# Designing a minibinder against a FAS1-like dehydratase domain

The target was a FAS1-like dehydratase domain-containing protein from *Priestia*.

Target sequence: MIDGKFSILITKQDVQEYANSVNEKEGIYFSEEDAKQHGFASIPLPPSMPFLFLKPKEVLFHGVVHRTQSFDYNQPLYIDTNYMCEYTFKEVKRRHGYIFYEQKLTIFSEKGNQVATCSSTLIKGERE

Starting binder: RIDFDFGKYENGKPVAEVTVTFDSGEEVTRTVEMKGMPPPKDDPERYWQLLMEIMQKAIRTIL

The two are predicted to dock like this:
Amino acid sequence: MIDGKFSILITKQDVQEYANSVNEKEGIYFSEEDAKQHGFASIPLPPSMPFLFLKPKEVLFHGVVHRTQSFDYNQPLYIDTNYMCEYTFKEVKRRHGYIFYEQKLTIFSEKGNQVATCSSTLIKGERE
Amino acid sequence: RIDFDFGKYENGKPVAEVTVTFDSGEEVTRTVEMKGMPPPKDDPERYWQLLMEIMQKAIRTIL
């Protein structure tokens, strides 16, 4: 079981690197001016980017299959903004030679308001 | 809210099913083929990279 609290601060360069790696070309991720013209306060994180904050530890990284992934936003996440995160990871069951896990990342603003929640269900072979 | 299901198949091919639920309560569902996905134990870094690419591609088709 791997639980923890940590903070994140994502830069414009971090967003650009992620967007390029996933072939996302939307101008709001590359230009603060474009983002503001589209109603954002600044450059937002791409909706799938919080997935990077969920990556399992190196030991669990091998052989883990993502079955489901969810992102639930109350507002966009933005560059150059400090967010506080709570991470939980737990085994929920073992069935037919497989281990089932759930992980959850809850993201809060510095003021303590919940901004987003990211959740996954994961499967791993017991001896694989 | 954005929800992915990676355990589905269409015509024998693995697909990612994405559902976006908007503040209005409207739901839009799309599927994206999971091409070239390696077994996670053989190439975990590529597996994770492809998941990210698939997720963002799927989101882009809706948003």
């Amino acid at each position: 079981m791997i639980d923890g609290k940590f903070s994140i601060l994502i830069t414009k360069q971090d967003v650009q690197e992620y967007a390029n790696s996933v072939n996302e070309k939307e101008g709001i991720y590359f230009s603060e001016e474009d983002a503001k013209q589209h109603g954002f306060a600044s450059i937002p994180l791409p909706p799938s980017m919080p997935f990077l904050f969920l990556k399992p530890k190196e030991v669990l990284f091998h052989g883990v299959v993502h079955r489901t992934q969810s992102f639930d936003y109350n507002q966009p996440l933005y560059i150059d903004t400090n967010y506080m995160c709570e991470y939980t990871f737990k085994e929920v069951k073992r069935r037919h030679g497989y281990i089932f896990y759930e992980q959850k990342l809850t993201i809060f603003s510095e003021k303590g308001n919940q901004v987003a929640t990211c959740s996954s269900t994961l499967i791993k072979g017991e001896r694989e | 809210r954005i929800d992915f299901d990676f355990g589905k198949y269409e015509n024998g091919k693995p697909v990612a099913e994405v559902t976006v639920t908007f503040d209005s309560g409207e739901e839009v569902t799309r599927t994206v083929e999971m091409k070239g996905m390696p077994p996670p134990k053989d190439d975990p870094e590529r597996y994770w990279q492809l998941l990210m690419e698939i997720m963002q591609k799927a989101i882009r088709t809706i948003l």

All structures and binding effects described here are computed predictions, not experimental findings.

## 1. Mutant F4L

With F4L applied, binding was predicted to be maintained. F4, in the binder's first strand, formed a backbone hydrogen bond with target Q69 and lay against Q69 and F71. Leucine preserved these contacts, suggesting that an aromatic ring was unnecessary. The starting design remained the current lead.

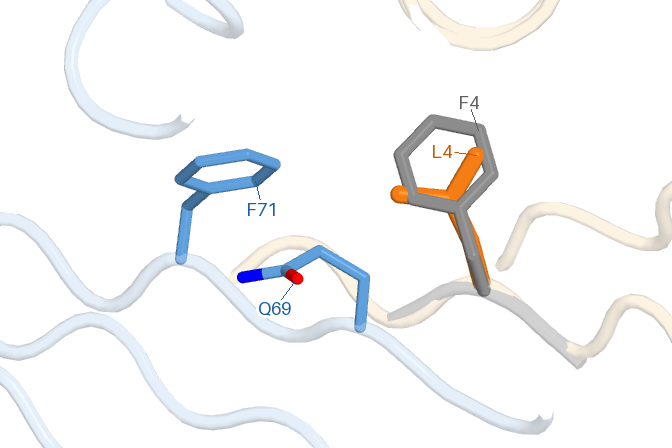
F4L beside target Q69 and F71, with the old side chain gray, the new one orange and target residues blue. The close-ups each come from a single predicted structure, whose polar contacts are dashed; the description keeps to bonds found in a majority of the models.

## 2. Mutant I59D

Carrying I59D, the binder was expected to underperform the current lead. I59, in the binder's helix, rested on target P47 and S48, and a charge was probably costly beside the nonpolar proline ring. The mutant could not be placed reliably on the target and was discarded.

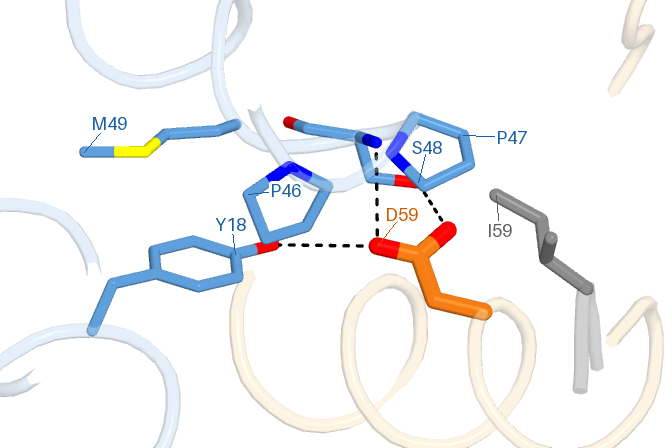
I59D with target Y18, P47, S48 and M49.

## 3. Mutant I59V

I59V made little difference to computed binding and was not kept. The shorter valine lost target S48 and only grazed P47, while binder I2 gained contact with P47, perhaps compensating.

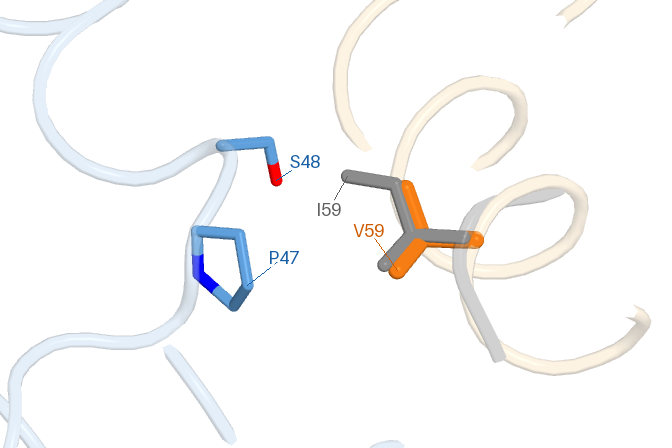
I59V with target P47 and S48.

## 4. Mutant E53L

In the model, E53L rendered the binder about as sticky toward the target as before. Glutamate and leucine both leaned from the helix onto target V22, so this contact apparently needed no charge. E53 stayed.

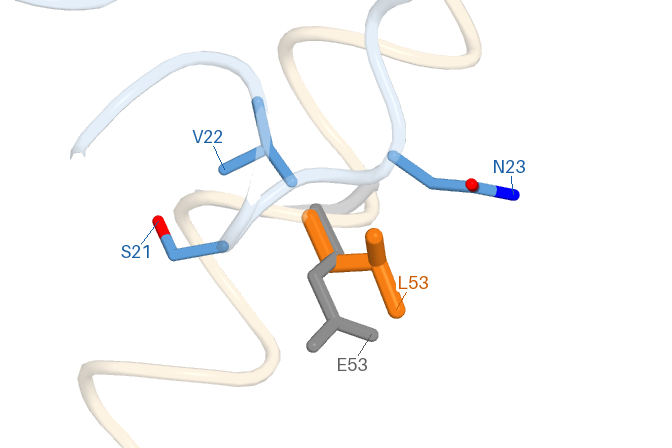
E53L near target S21, V22 and N23.

## 5. Mutant R1K

Against the current lead, R1K was predicted to give a better binder. Lysine, at the start of the first strand, still touched target D72 but lacked arginine's salt bridge to it. Binder D3 gained a hydrogen bond to target S70, which may have offset that loss. This mutant became the current lead.

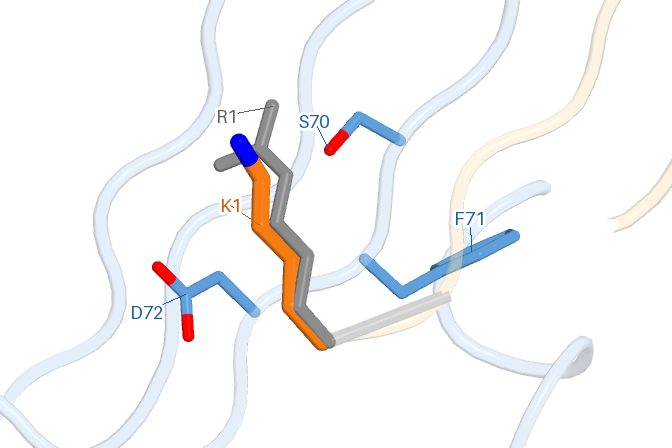
R1K beside target S70, F71 and D72.

## 6. Mutant F4L

With F4L applied to the new lead, predicted binding was essentially unchanged. Leucine again reproduced phenylalanine's contacts with target Q69 and F71, and F4 was retained.

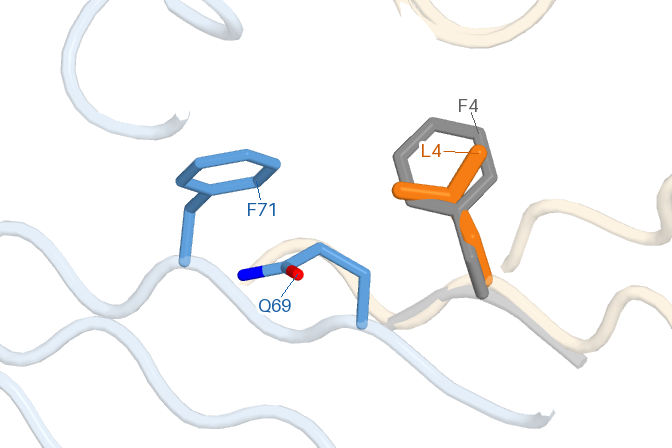
F4L against target Q69 and F71.

## 7. Mutant K1R/F4L/W48E

With K1R/F4L/W48E included, the binder was expected to track the current lead closely. Arginine restored the salt bridge to target D72, binder D3 lost its bond to target S70, and L4 kept the strand contacts. In the helix, W48 had touched target F51, F61 and H66, whereas glutamate formed a salt bridge with target K55. Opposing effects may have cancelled, and none of the mutations was kept.

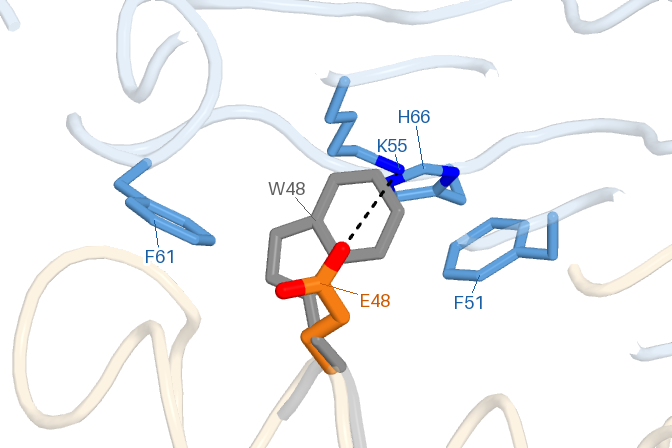
W48E among target F51, K55, F61 and H66.

## 8. Mutant F6A

F6A was computed to make binding far worse. F6, in the loop after the first strand, lay across target H66, R67, T68 and Q69. Alanine kept only the backbone hydrogen bond to R67, implying that the ring's broad contact mattered greatly. The mutation was rejected.

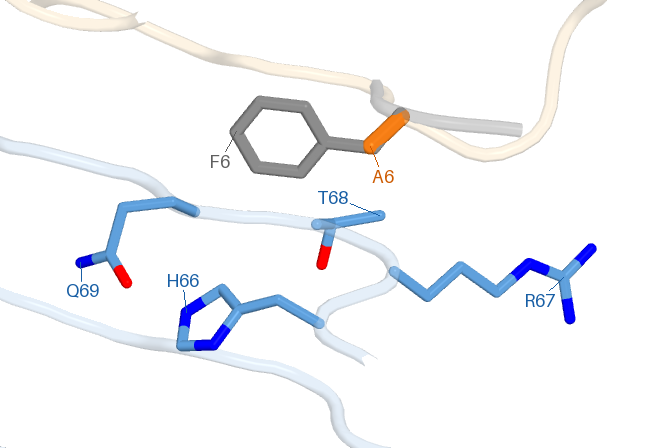
F6A beside target H66, R67, T68 and Q69.

## 9. Mutant F6E

As modelled, F6E rendered the binder much less sticky toward the target. Glutamate kept the backbone bond, touched target H66 and R67 and added a hydrogen bond to H66, but missed T68 and Q69. A polar contact seemed a poor substitute for the ring, and F6 stayed.

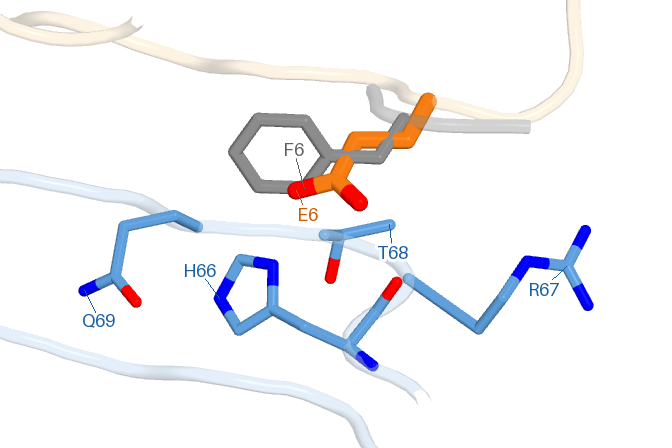
F6E beside target H66, R67, T68 and Q69.

## 10. Mutant I59V

Against the current lead, I59V was predicted to leave binding about the same. Once more, valine scarcely reached target P47 while binder I2 picked up that contact. I59 was retained.

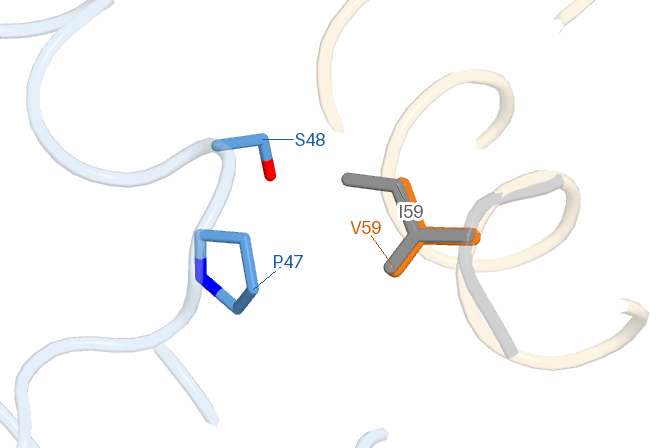
I59V near target P47 and S48.

## 11. Mutant F4V

With F4V applied, predicted binding was reduced. Valine kept the backbone bond to target Q69 but lost the side-chain packing against Q69 and F71, and binder F6 also lost Q69. Unlike leucine, valine was probably too short to reach this surface. It was not adopted.

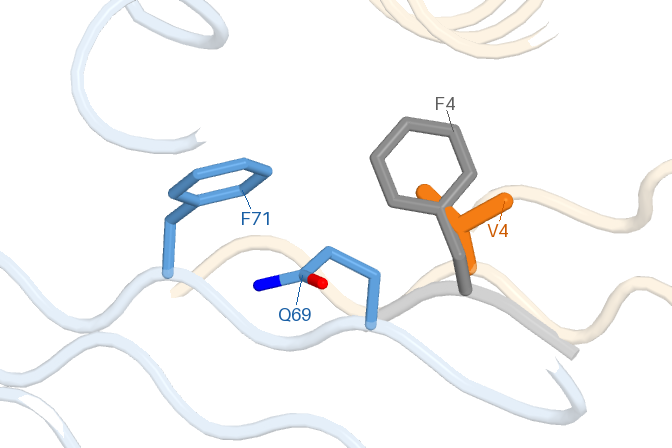
F4V with target Q69 and F71.

## 12. Mutant W48N

Carrying W48N, the binder was expected to outbind the current lead. Asparagine kept contact with target F51, gave up F61 and H66, and gained K55. Since glutamate had also engaged that lysine, a smaller polar residue may suit this helical position. W48N joined R1K in the lead.

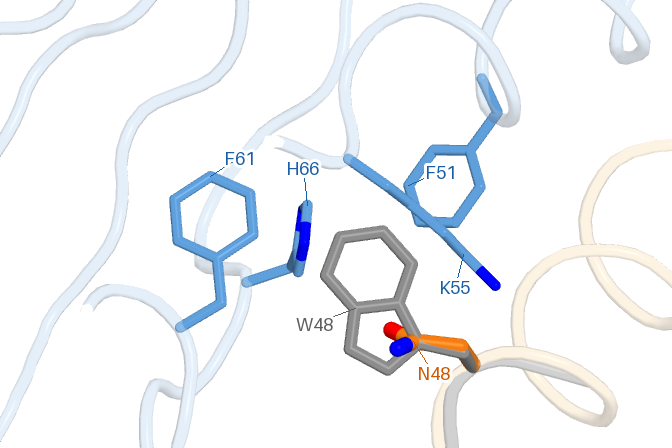
W48N among target F51, K55, F61 and H66.

## 13. Mutant I2A/D5P/E53A

I2A/D5P/E53A made computed binding far worse, and the mutant was dropped. Previously, I2 had both packed against and paired backbones with target F71, D5 had brushed target R67, and E53 had touched target V22. No dependable complex emerged for the mutant. Lost packing or a proline distorting the first strand could have been responsible, but the effects could not be separated.

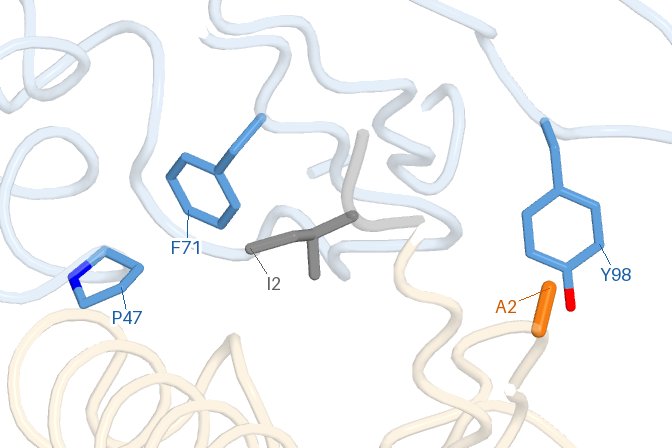
I2A with target P47, F71 and Y98, the mutant superimposed on the earlier design's pose.

## 14. Mutant Q56A

In the model, Q56A rendered the binder stickier toward the target. Q56, in the helix, had touched target V22, E24 and S48 and hydrogen-bonded to the latter two, while alanine touched only V22. The contacts alone did not explain the gain, although burying a polar amide can cost more than its hydrogen bonds repay. Q56A was carried forward.

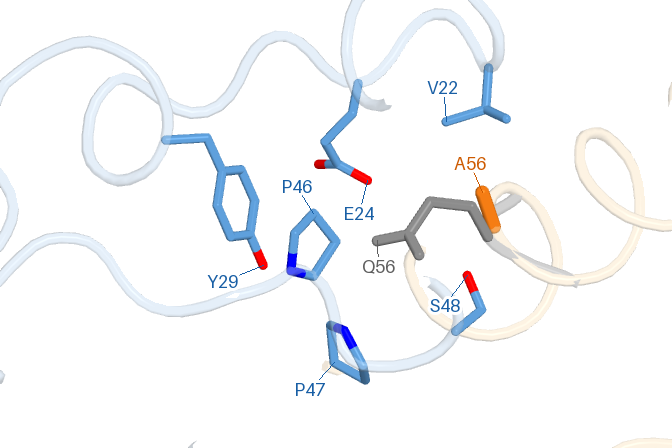
Q56A with target V22, E24 and S48.

## 15. Mutant F4H/K41Q/M52V

Against the current lead, F4H/K41Q/M52V was predicted to give a much poorer binder. Histidine kept the contacts with target Q69 and F71, though with a more polar ring. Loop residue K41 had skimmed target G63 and E128, whereas Q41 hydrogen-bonded through its backbone to target H62. In the helix, M52V kept target F51 but exchanged L52 for Y18. No single mutation could be blamed, and all were discarded.

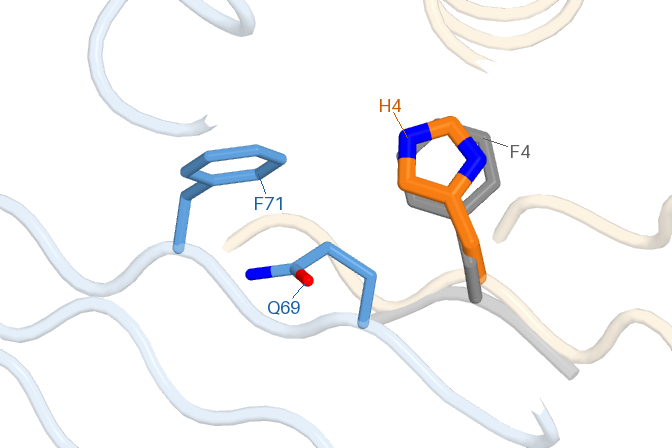
F4H against target Q69 and F71.

## 16. Mutant M52F

With M52F applied, modelled binding was weakened. Phenylalanine kept methionine's contacts with target F51 and L52 and added Y18, so lost packing was no explanation. The site may prefer a flexible, unbranched side chain. M52 stayed.

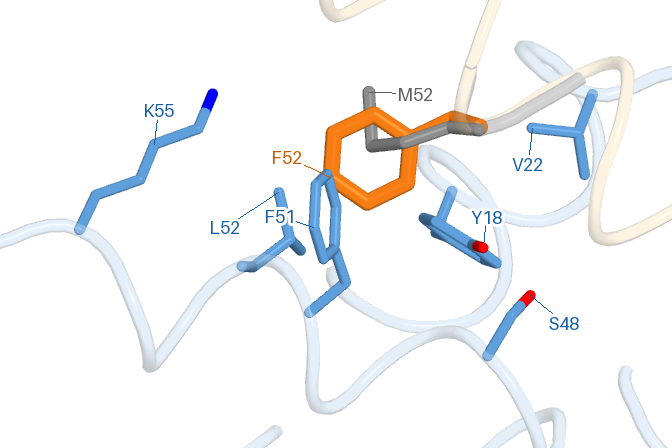
M52F among target Y18, F51 and L52.

## 17. Mutant K41P

With K41P included, the binder was expected to fall far short of the current lead. Lysine had made only glancing contact with target G63 and E128, as proline did with G63, V64 and V65. These contacts hardly explained the loss, but proline's rigidity and missing amide hydrogen may have disturbed the loop. K41 was retained.

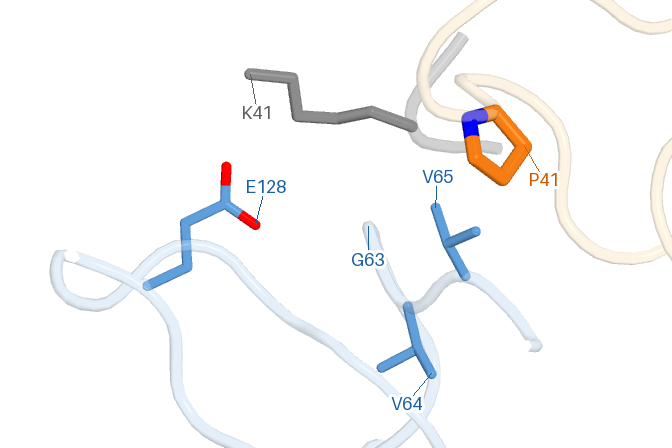
K41P near target G63, V64, V65 and E128.

## 18. Mutant D3A/E27T/P44D

D3A/E27T/P44D was computed to improve binding. P44, early in the helix, had made no stable contact, whereas aspartate lay against target H62 and hydrogen-bonded to it and to the G63 backbone. D3A removed the hydrogen bond to target S70, and binder I2 gained contact with target P47. Position 27, in the binder's fourth strand, had no lasting target contact before or after. The bonds from D44 offered a plausible explanation, but no mutant tested it alone. All three mutations were kept.

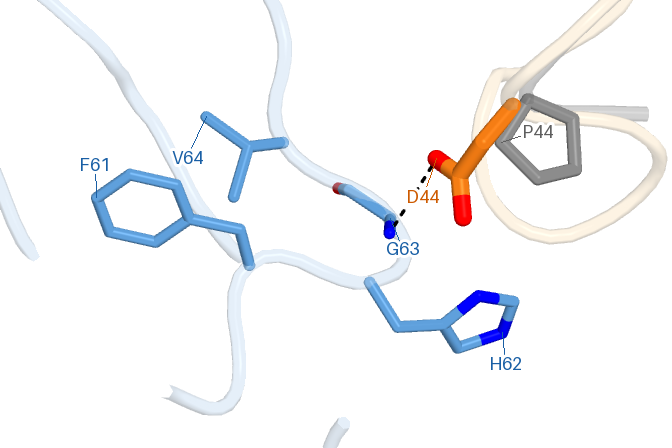
P44D beside target F61, H62, G63 and V64.

## The final design

The best design carried R1K/D3A/E27T/P44D/W48N/Q56A. It was predicted to bind far better than the starting binder, with a confidently modelled interface.

Final binder: KIAFDFGKYENGKPVAEVTVTFDSGETVTRTVEMKGMPPPKDDDERYNQLLMEIMAKAIRTIL

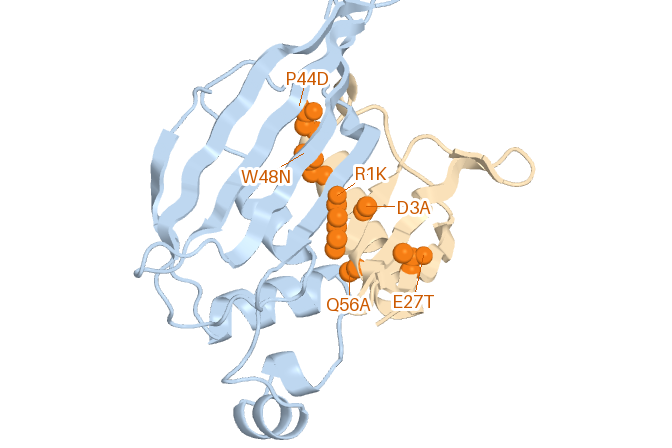
The final complex, with the target pale blue, the binder pale orange and side chains that differ from the start as orange spheres.

## What this target wants from a binder

The predictions favored backbone pairing of binder positions 2, 4 and 6 with target F71, Q69 and R67, reinforced by hydrophobic side chains. Position 6 strongly preferred phenylalanine to alanine or glutamate. Position 4 accepted phenylalanine or leucine but fared worse with valine, and position 1 preferred lysine to arginine.

Along the binder's helix, L51, M52 and M55 covered target F51, with methionine favored over phenylalanine at 52. Position 59, beside target P47, suited isoleucine or valine rather than aspartate. Smaller residues were favored at 48 and 56, namely asparagine and alanine. Aspartate at 44, facing target H62, was supported only as part of a combination.

The predictions argued against proline at binder position 41 and against the combinations I2A/D5P/E53A and F4H/K41Q/M52V. They also cautioned against simply accumulating contacts: M52F added packing and lowered predicted binding, while Q56A removed hydrogen bonds and raised it.